Designing a minibinder against the nucleoside-triphosphatase THEP1

The starting design is a 63-residue helical minibinder that rests against THEP1, a nucleoside-triphosphatase from Alphaproteobacteria, through its second and third helices, the loop between them and its tail. All structures and outcomes here come from computer models of the interface, and none is measured.

Target sequence: MKLGYLTMEGRGAAGLILGGVADRLRNDGIRPSGVVQSAAAKPGQHPCETALRILPDGPLLVINQNLGPGSRGCRLDAGALELAVAEVSAGFAGADVLIVNKFGKQETVGRGFCSLIVEALDRDIPVVIGVNRLNLPAFLAFAGDLAEQLVPEESGIIRWLRQVLSR

Starting design: GLTFEEKYKKYKKEVKKLKSDEEVFQLFAKVYKEELDDDELLYNVFKFMKEEKGADIELDDIV

This is the structural model for those sequences.
Amino acid sequence: MKLGYLTMEGRGAAGLILGGVADRLRNDGIRPSGVVQSAAAKPGQHPCETALRILPDGPLLVINQNLGPGSRGCRLDAGALELAVAEVSAGFAGADVLIVNKFGKQETVGRGFCSLIVEALDRDIPVVIGVNRLNLPAFLAFAGDLAEQLVPEESGIIRWLRQVLSR
Amino acid sequence: GLTFEEKYKKYKKEVKKLKSDEEVFQLFAKVYKEELDDDELLYNVFKFMKEEKGADIELDDIV
């Protein structure tokens, strides 16, 4: 009921939409918590160097690593992800909404933000999360009947959040 | 079990047989599930699928 997700095709687009949602909520006096994708990568930047922004006001955390010398690939830095979870958890008291930029690989095995999502829902705090096609089956298994698919647009997500917050 | 090189060779062979974007996605989803803990193998299979078939899978999907 208060767990909304968005699926998007497109290169990081869900994370940018959720960043815009978080900024608008804050401007409206609704306190966001969680993580969103930071600003777009600079030209020539390694794909792994994109960072998460801890809501509402930072800090930025890089959570991916290069796969070693000579590789252009990435792996998740699980320790850095757990630091992001701890940082969000420390600021979670007083949050009106939890925003998680994606249900990713760690979440598919019950790690990462899974425990905080459960805590938020137990406290009747709405959650909005991005889910790609690859991880959608694991997300739906995690969420069960609680999940509602949202239109991936800032205005639509804000309307949904205002509706569930009013209940 | 199989080495990185043996697994990679096996997956490349499977990729070369594929005819459609949906088959490519389904094979990658299978590899992703089976090899969750092997980031290097996942990246190399991802890269090969992009190069060989133009797969519609993004790096952000696998990290």

On the binder's second helix, Phe25, Phe28 and Tyr32 gather around the target's Leu134, and Glu22 pairs with Arg133. The binder's Leu36 and Asp39 meet the target's Lys105, while its Tyr43 lies against Arg72 and Gly73. The tail runs past the target's Lys102, Asn132 and Cys74. Each new design is compared with the working design, the best so far.

1. What do D56K and V63F, both in the binder's tail, do to the starting design? Prediction: The design scores above the start and becomes the working design. Asp56 sits near the target's Glu9, a like charge, whereas Lys56 makes no lasting contact. Val63 lies against the target's Asn64 and Cys74; the larger Phe63 covers Cys74 and Arg75 and adds a backbone hydrogen bond to Asn64. The binder's Asp39 gains a hydrogen bond to the target's Leu76 backbone, though Asp60 loses its salt bridge. Less repulsion and fuller packing may both contribute.

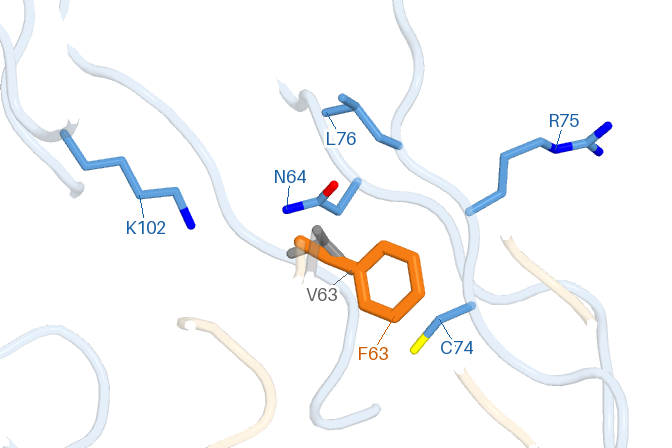
V63F near the target's Asn64, Cys74 and Arg75, with the old side chain gray, the new one orange and target residues blue. Throughout, dashed lines are the polar contacts of just the one model drawn; the text goes by what most predictions agree on, which may be fewer bonds.

2. How does the binder fare with L36I and D37E in the loop before its third helix, and F46W within that helix? Prediction: It is expected to bind better, and all three changes carry forward. Ile36 keeps leucine's contacts with the target's Lys105 and also reaches Val109. Asp37 has no regular partner, but the longer Glu37 forms a salt bridge with the target's Arg111. Position 46 stays off the interface, and the binder's Asp60 regains its salt bridge to Lys102. The loop's added reach is a plausible cause, though no change is tested alone.

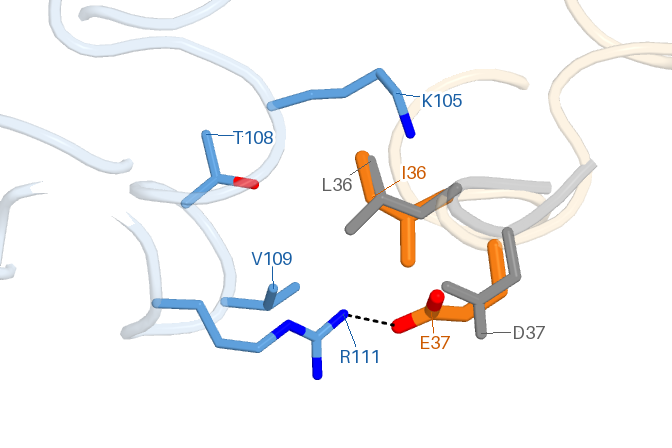
L36I and D37E beside the target's Lys105, Thr108, Val109 and Arg111.

3. What follows from F25A in the second helix, E37S in the loop and D61E in the tail? Prediction: The design scores far below the working design. Ala25 gives up the ring's packing on the target's Arg133 and Leu134, and Ser37 cannot pair with Arg111. Glu61 forms a salt bridge with Arg133, but the binder's Glu22 loses its own. New charge pairs apparently do not make up for these losses.

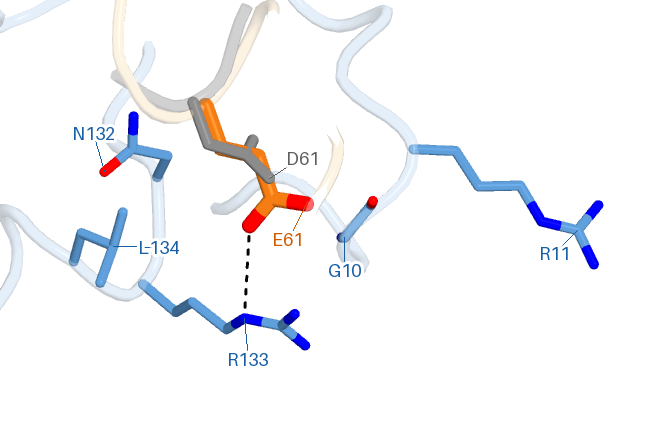
D61E near the target's Arg11, Asn132, Arg133 and Leu134.

4. What is the effect of L27F in the second helix with D38N just before the third? Prediction: The design scores about level, so the working design stays. Neither position holds a contact with the target before or after, which probably explains why a new ring and a lost charge matter so little.

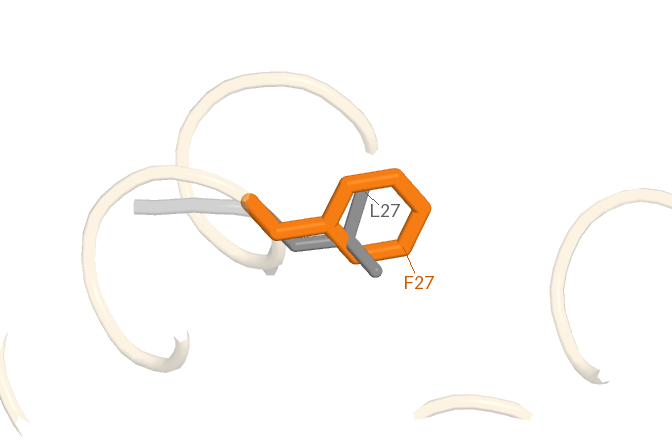
L27F, with no target residue near enough to draw.

5. What happens with aromatic rings in the loop and tail, through I36F and D61Y? Prediction: The design is predicted to bind much worse. Phe36 touches the target's Lys105 and Val109 as isoleucine does, and Tyr61 adds packing on Asn132 and Leu134. However, the binder's Glu37 loses Arg111, Tyr32 no longer rests on Asn135, and Leu59 leaves Cys74. The rings may unsettle their neighbors, but their separate effects are unknown.

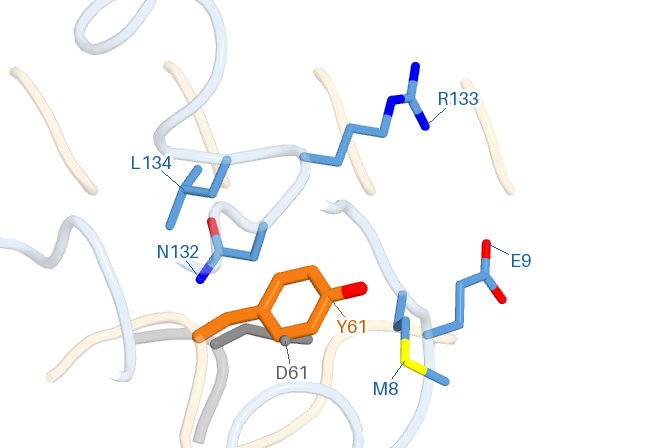
D61Y beside the target's Asn132, Arg133 and Leu134.

6. How does I36E do alongside F63V, which restores the original last residue? Prediction: Together they are expected to hurt greatly. Glu36 keeps the backbone hydrogen bond to the target's Lys105 but no longer packs on it or on Val109, a greasy surface that offers a carboxylate little. Val63 lacks the ring's contacts with Cys74 and Lys105. The binder's salt bridges to Arg111 and Lys102 also disappear.

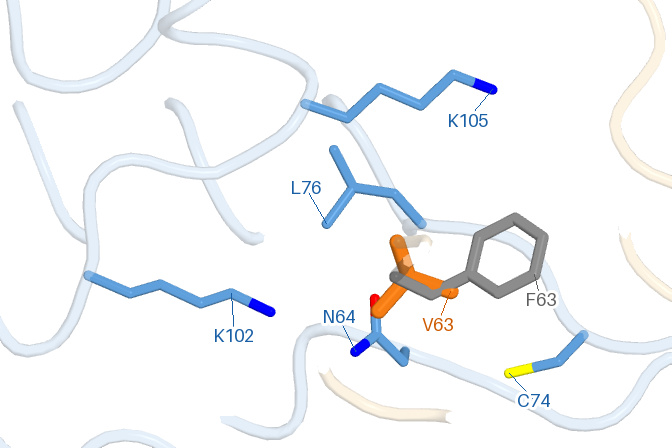
F63V among the target's Asn64, Cys74, Lys102 and Lys105.

7. What comes of F25S together with D60Y and F63S in the tail? Prediction: The design falls far below the working design. It has no reliably modelled position on the target, so its contacts cannot be read. Small polar serines replace the rings that cover the target's Leu134 and Cys74, and Tyr60 lacks the charge that pairs with Lys102. Any of these could contribute.

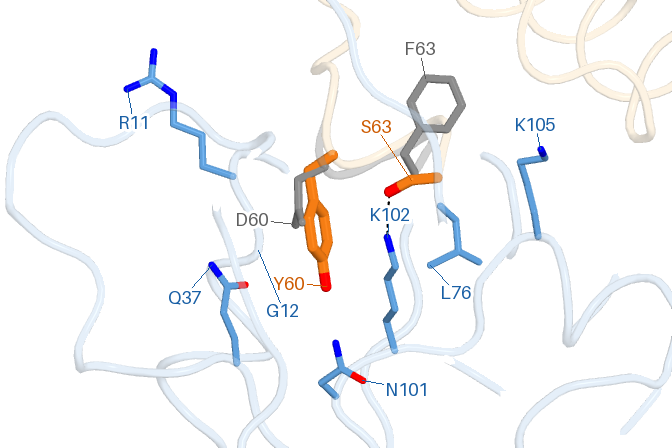
D60Y and F63S with the target's Arg11, Leu76, Lys102 and Lys105.

8. Where does the design stand with Y32M in the second helix and the reversions I36L and F63V? Prediction: It scores well below the working design. Met32 still lies against the target's Lys105 and Leu134 but loses tyrosine's packing and hydrogen bond with Asn135. Leu36 misses Val109, and Val63 misses Cys74. All three remain hydrophobic, which suggests that shape and hydrogen bonding matter as well.

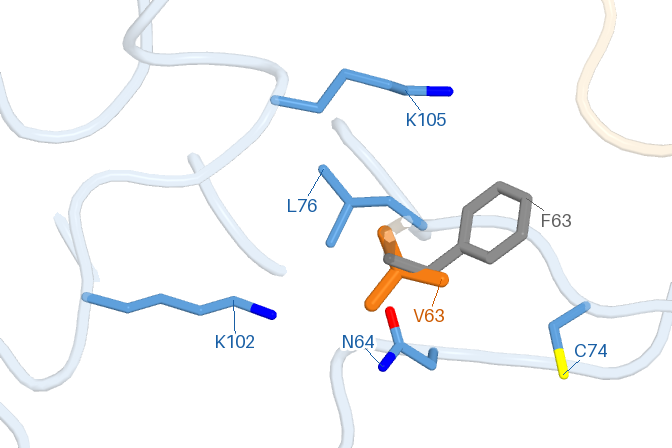
F63V beside the target's Asn64, Cys74 and Leu76.

9. What about Y32W and I36Q, with Y43Q in the third helix? Prediction: Much weaker binding is expected. Despite its size, Trp32 keeps only the target's Leu134, losing Lys105 and Asn135. Polar Gln36 retains just its backbone bond to Lys105. Gln43 hydrogen-bonds to the backbone of Cys74 but gives up tyrosine's contact with Arg72. The salt bridges to Arg111 and Lys102 go too, so the cost is probably spread across the interface.

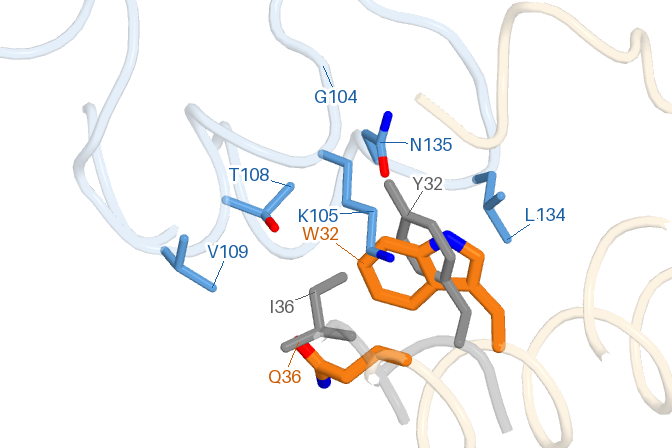
Y32W and I36Q near the target's Lys105, Val109, Leu134 and Asn135.

10. How do F25A, L42D in the third helix and D61H in the tail work together? Prediction: They are expected to hurt badly. The model settles on no dependable placement, leaving the new contacts unknown. Ala25 again removes the ring from the target's Arg133 and Leu134. Asp42 puts a charge where leucine only grazes Lys105, perhaps disturbing the binder's own fold, and His61 replaces a residue whose backbone bonds to Asn132.

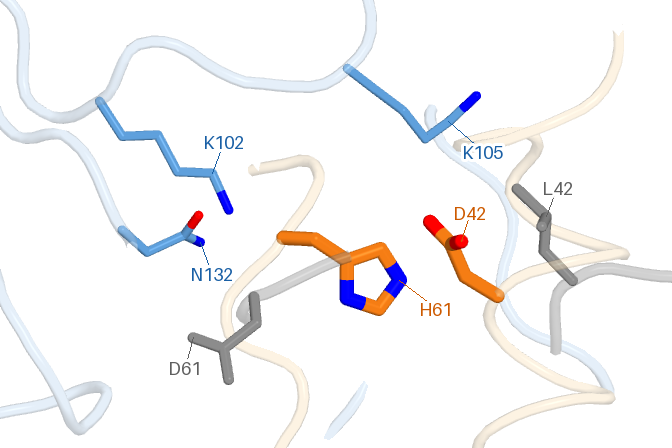
D61H and L42D laid onto the earlier design's pose, near the target's Lys102, Lys105 and Asn132.

11. What do L2M near the N-terminus and V15T in the first helix do? Prediction: Binding is expected to stay much the same, and neither change is kept. Both positions remain out of regular contact with the target, and the interface is unaltered.

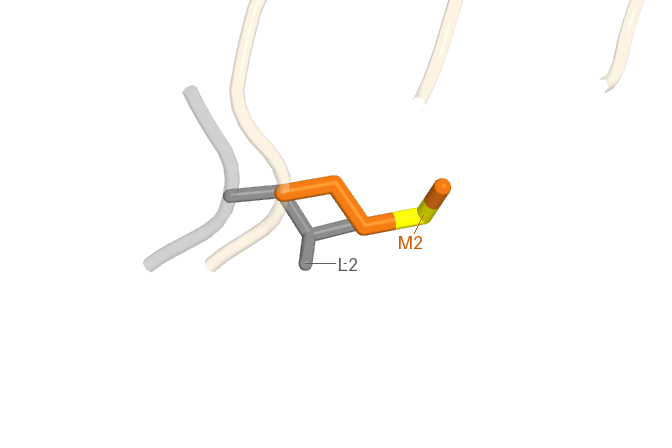
L2M, with no target residue within drawing range.

12. What results from I36M, E40D in the third helix and I62K in the tail? Prediction: The design is predicted to bind far worse. The binder shifts on the target, and Met36 keeps Lys105 but not Val109. Asp40, like glutamate, only brushes the region around the target's Ser71. Ile62 lightly touches Lys105 and Leu134, whereas Lys62 lies near Asn101 and Lys102, where like charges may repel. The binder's Glu37 also loses Arg111, and Asp60 loses its backbone bond to Lys102.

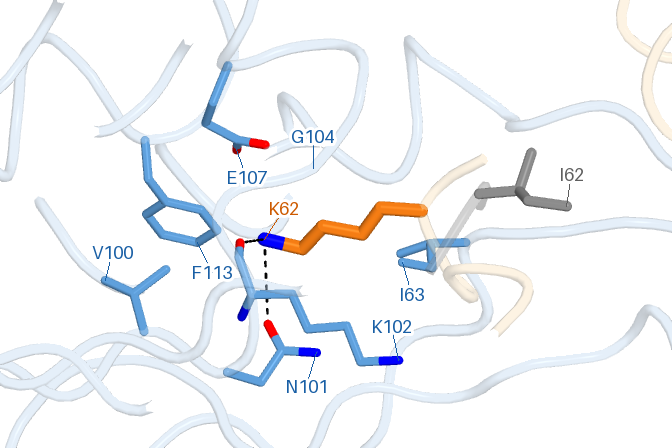
I62K with the old binder laid onto the new pose, near the target's Ile63, Asn101 and Lys102.

13. What if I36F and D61Y are combined with F63V? Prediction: This design scores far below the working design. Phe36 keeps the target's Lys105 and Val109, but the neighboring Glu37 again loses Arg111. Tyr61 packs on Asn132 and Leu134 without the backbone bond to Asn132, and Val63 leaves Cys74. Design 5 falls steeply even with Phe63, so valine is not needed to explain the drop.

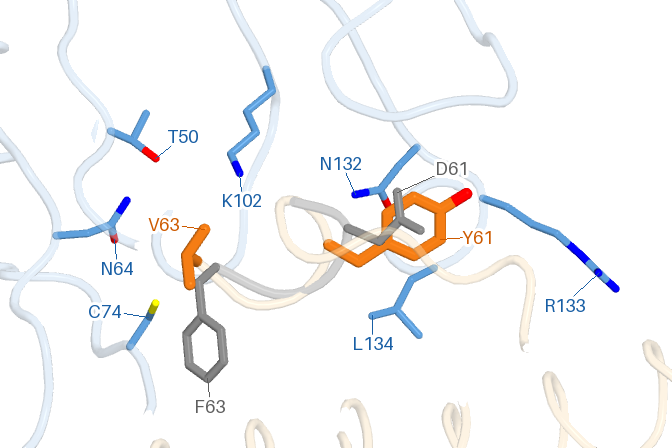
F63V and D61Y with the target's Asn64, Cys74, Asn132 and Leu134.

14. How does L27F fare with S20T, just before the second helix? Prediction: There is no clear difference, and the working design stands. Neither position engages the target in either form. Elsewhere, the binder's Leu59 slips off Cys74 and its Asn44 bonds to the Arg72 backbone, with little apparent net effect.

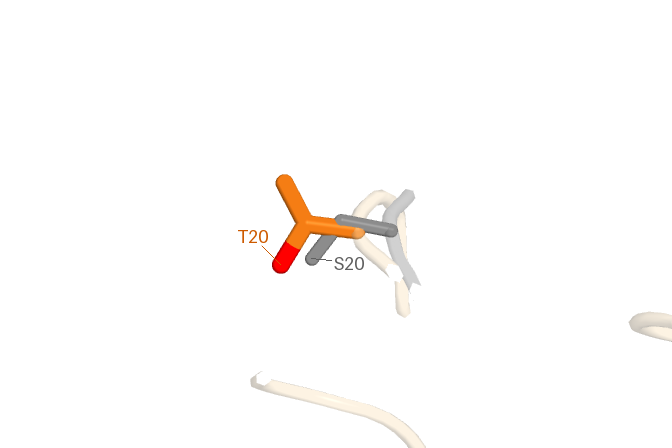
S20T, with no target residue close enough to show.

15. What is the outcome of L42I and N44A in the third helix, with L59R in the tail? Prediction: The design is expected to bind worse. Ile42 skims the target's Lys105 as leucine does, and Ala44 loses only a faint touch on Ser71. Arg59 keeps Cys48 and Cys74 but loses Pro47, a nonpolar patch that may suit leucine better. The binder's Phe63 moves from Lys105 toward Arg75 and Leu76, and Asp60 loses its salt bridge, so the rearranged tail may be responsible.

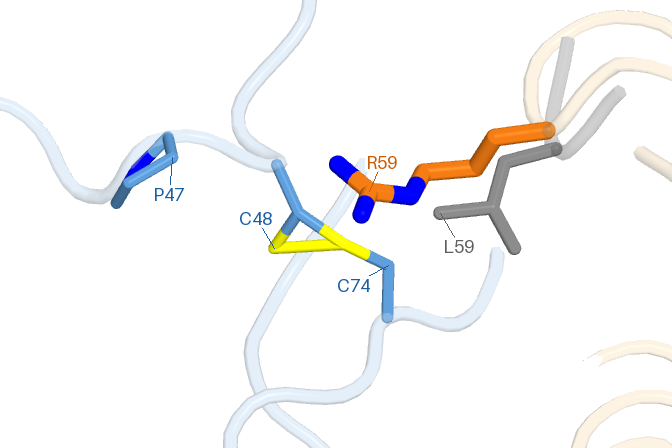
L59R beside the target's Pro47, Cys48 and Cys74.

16. What do I36Y in the loop and D60G in the tail do? Prediction: The design scores below the working design. Tyr36 preserves the contacts with the target's Lys105 and Val109, but Glu37 loses Arg111, as it does beside Phe36. Gly60 keeps the backbone bond to Lys102 but has no side chain for the salt bridge. The lost charge pairs are a reasonable explanation, though the changes cannot be separated.

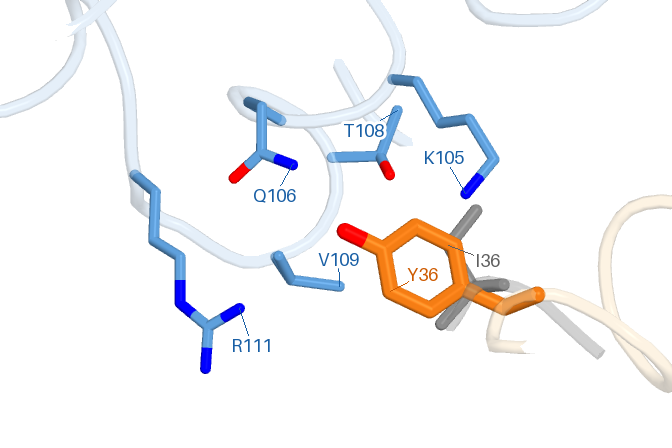
I36Y near the target's Lys105, Thr108, Val109 and Arg111.

The best overall is design 2, which carries L36I, D37E, F46W, D56K and V63F. It scores far above the start, and its interface is predicted with confidence.

Final design: GLTFEEKYKKYKKEVKKLKSDEEVFQLFAKVYKEEIEDDELLYNVWKFMKEEKGAKIELDDIF

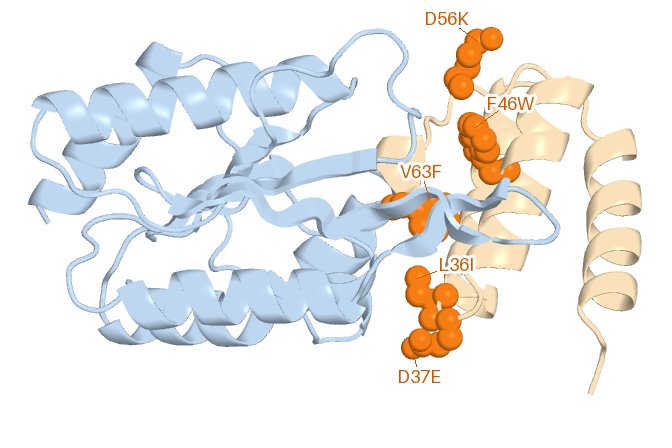
The final complex, with the target pale blue, the binder pale orange and the side chains that differ from the start as orange spheres.

So what does THEP1 want from a binder? The predictions favor aromatic rings at binder positions 25, 28 and 32 around the target's Leu134, with Tyr32 also bonding to Asn135. They favor a compact, branched Ile36 against Lys105 and Val109, and Tyr43, Leu59 and Phe63 around Cys74. Acidic side chains at binder positions 22, 37, 39 and 60 complement the target's Arg133, Arg111, Lys105 and Lys102, while the backbone of the binder's Asp61 holds Asn132.

Because changes come in groups, these preferences are inferences, and Glu22, Phe28 and Asp39 are never varied. Changes at binder positions 2, 15, 20, 27 and 38 appear neutral. The predictions argue against small residues at 25 or 63, polar or aromatic ones at 36, rings at 61, positive charges at 59 or 62, and removing the acid at 37 or 60.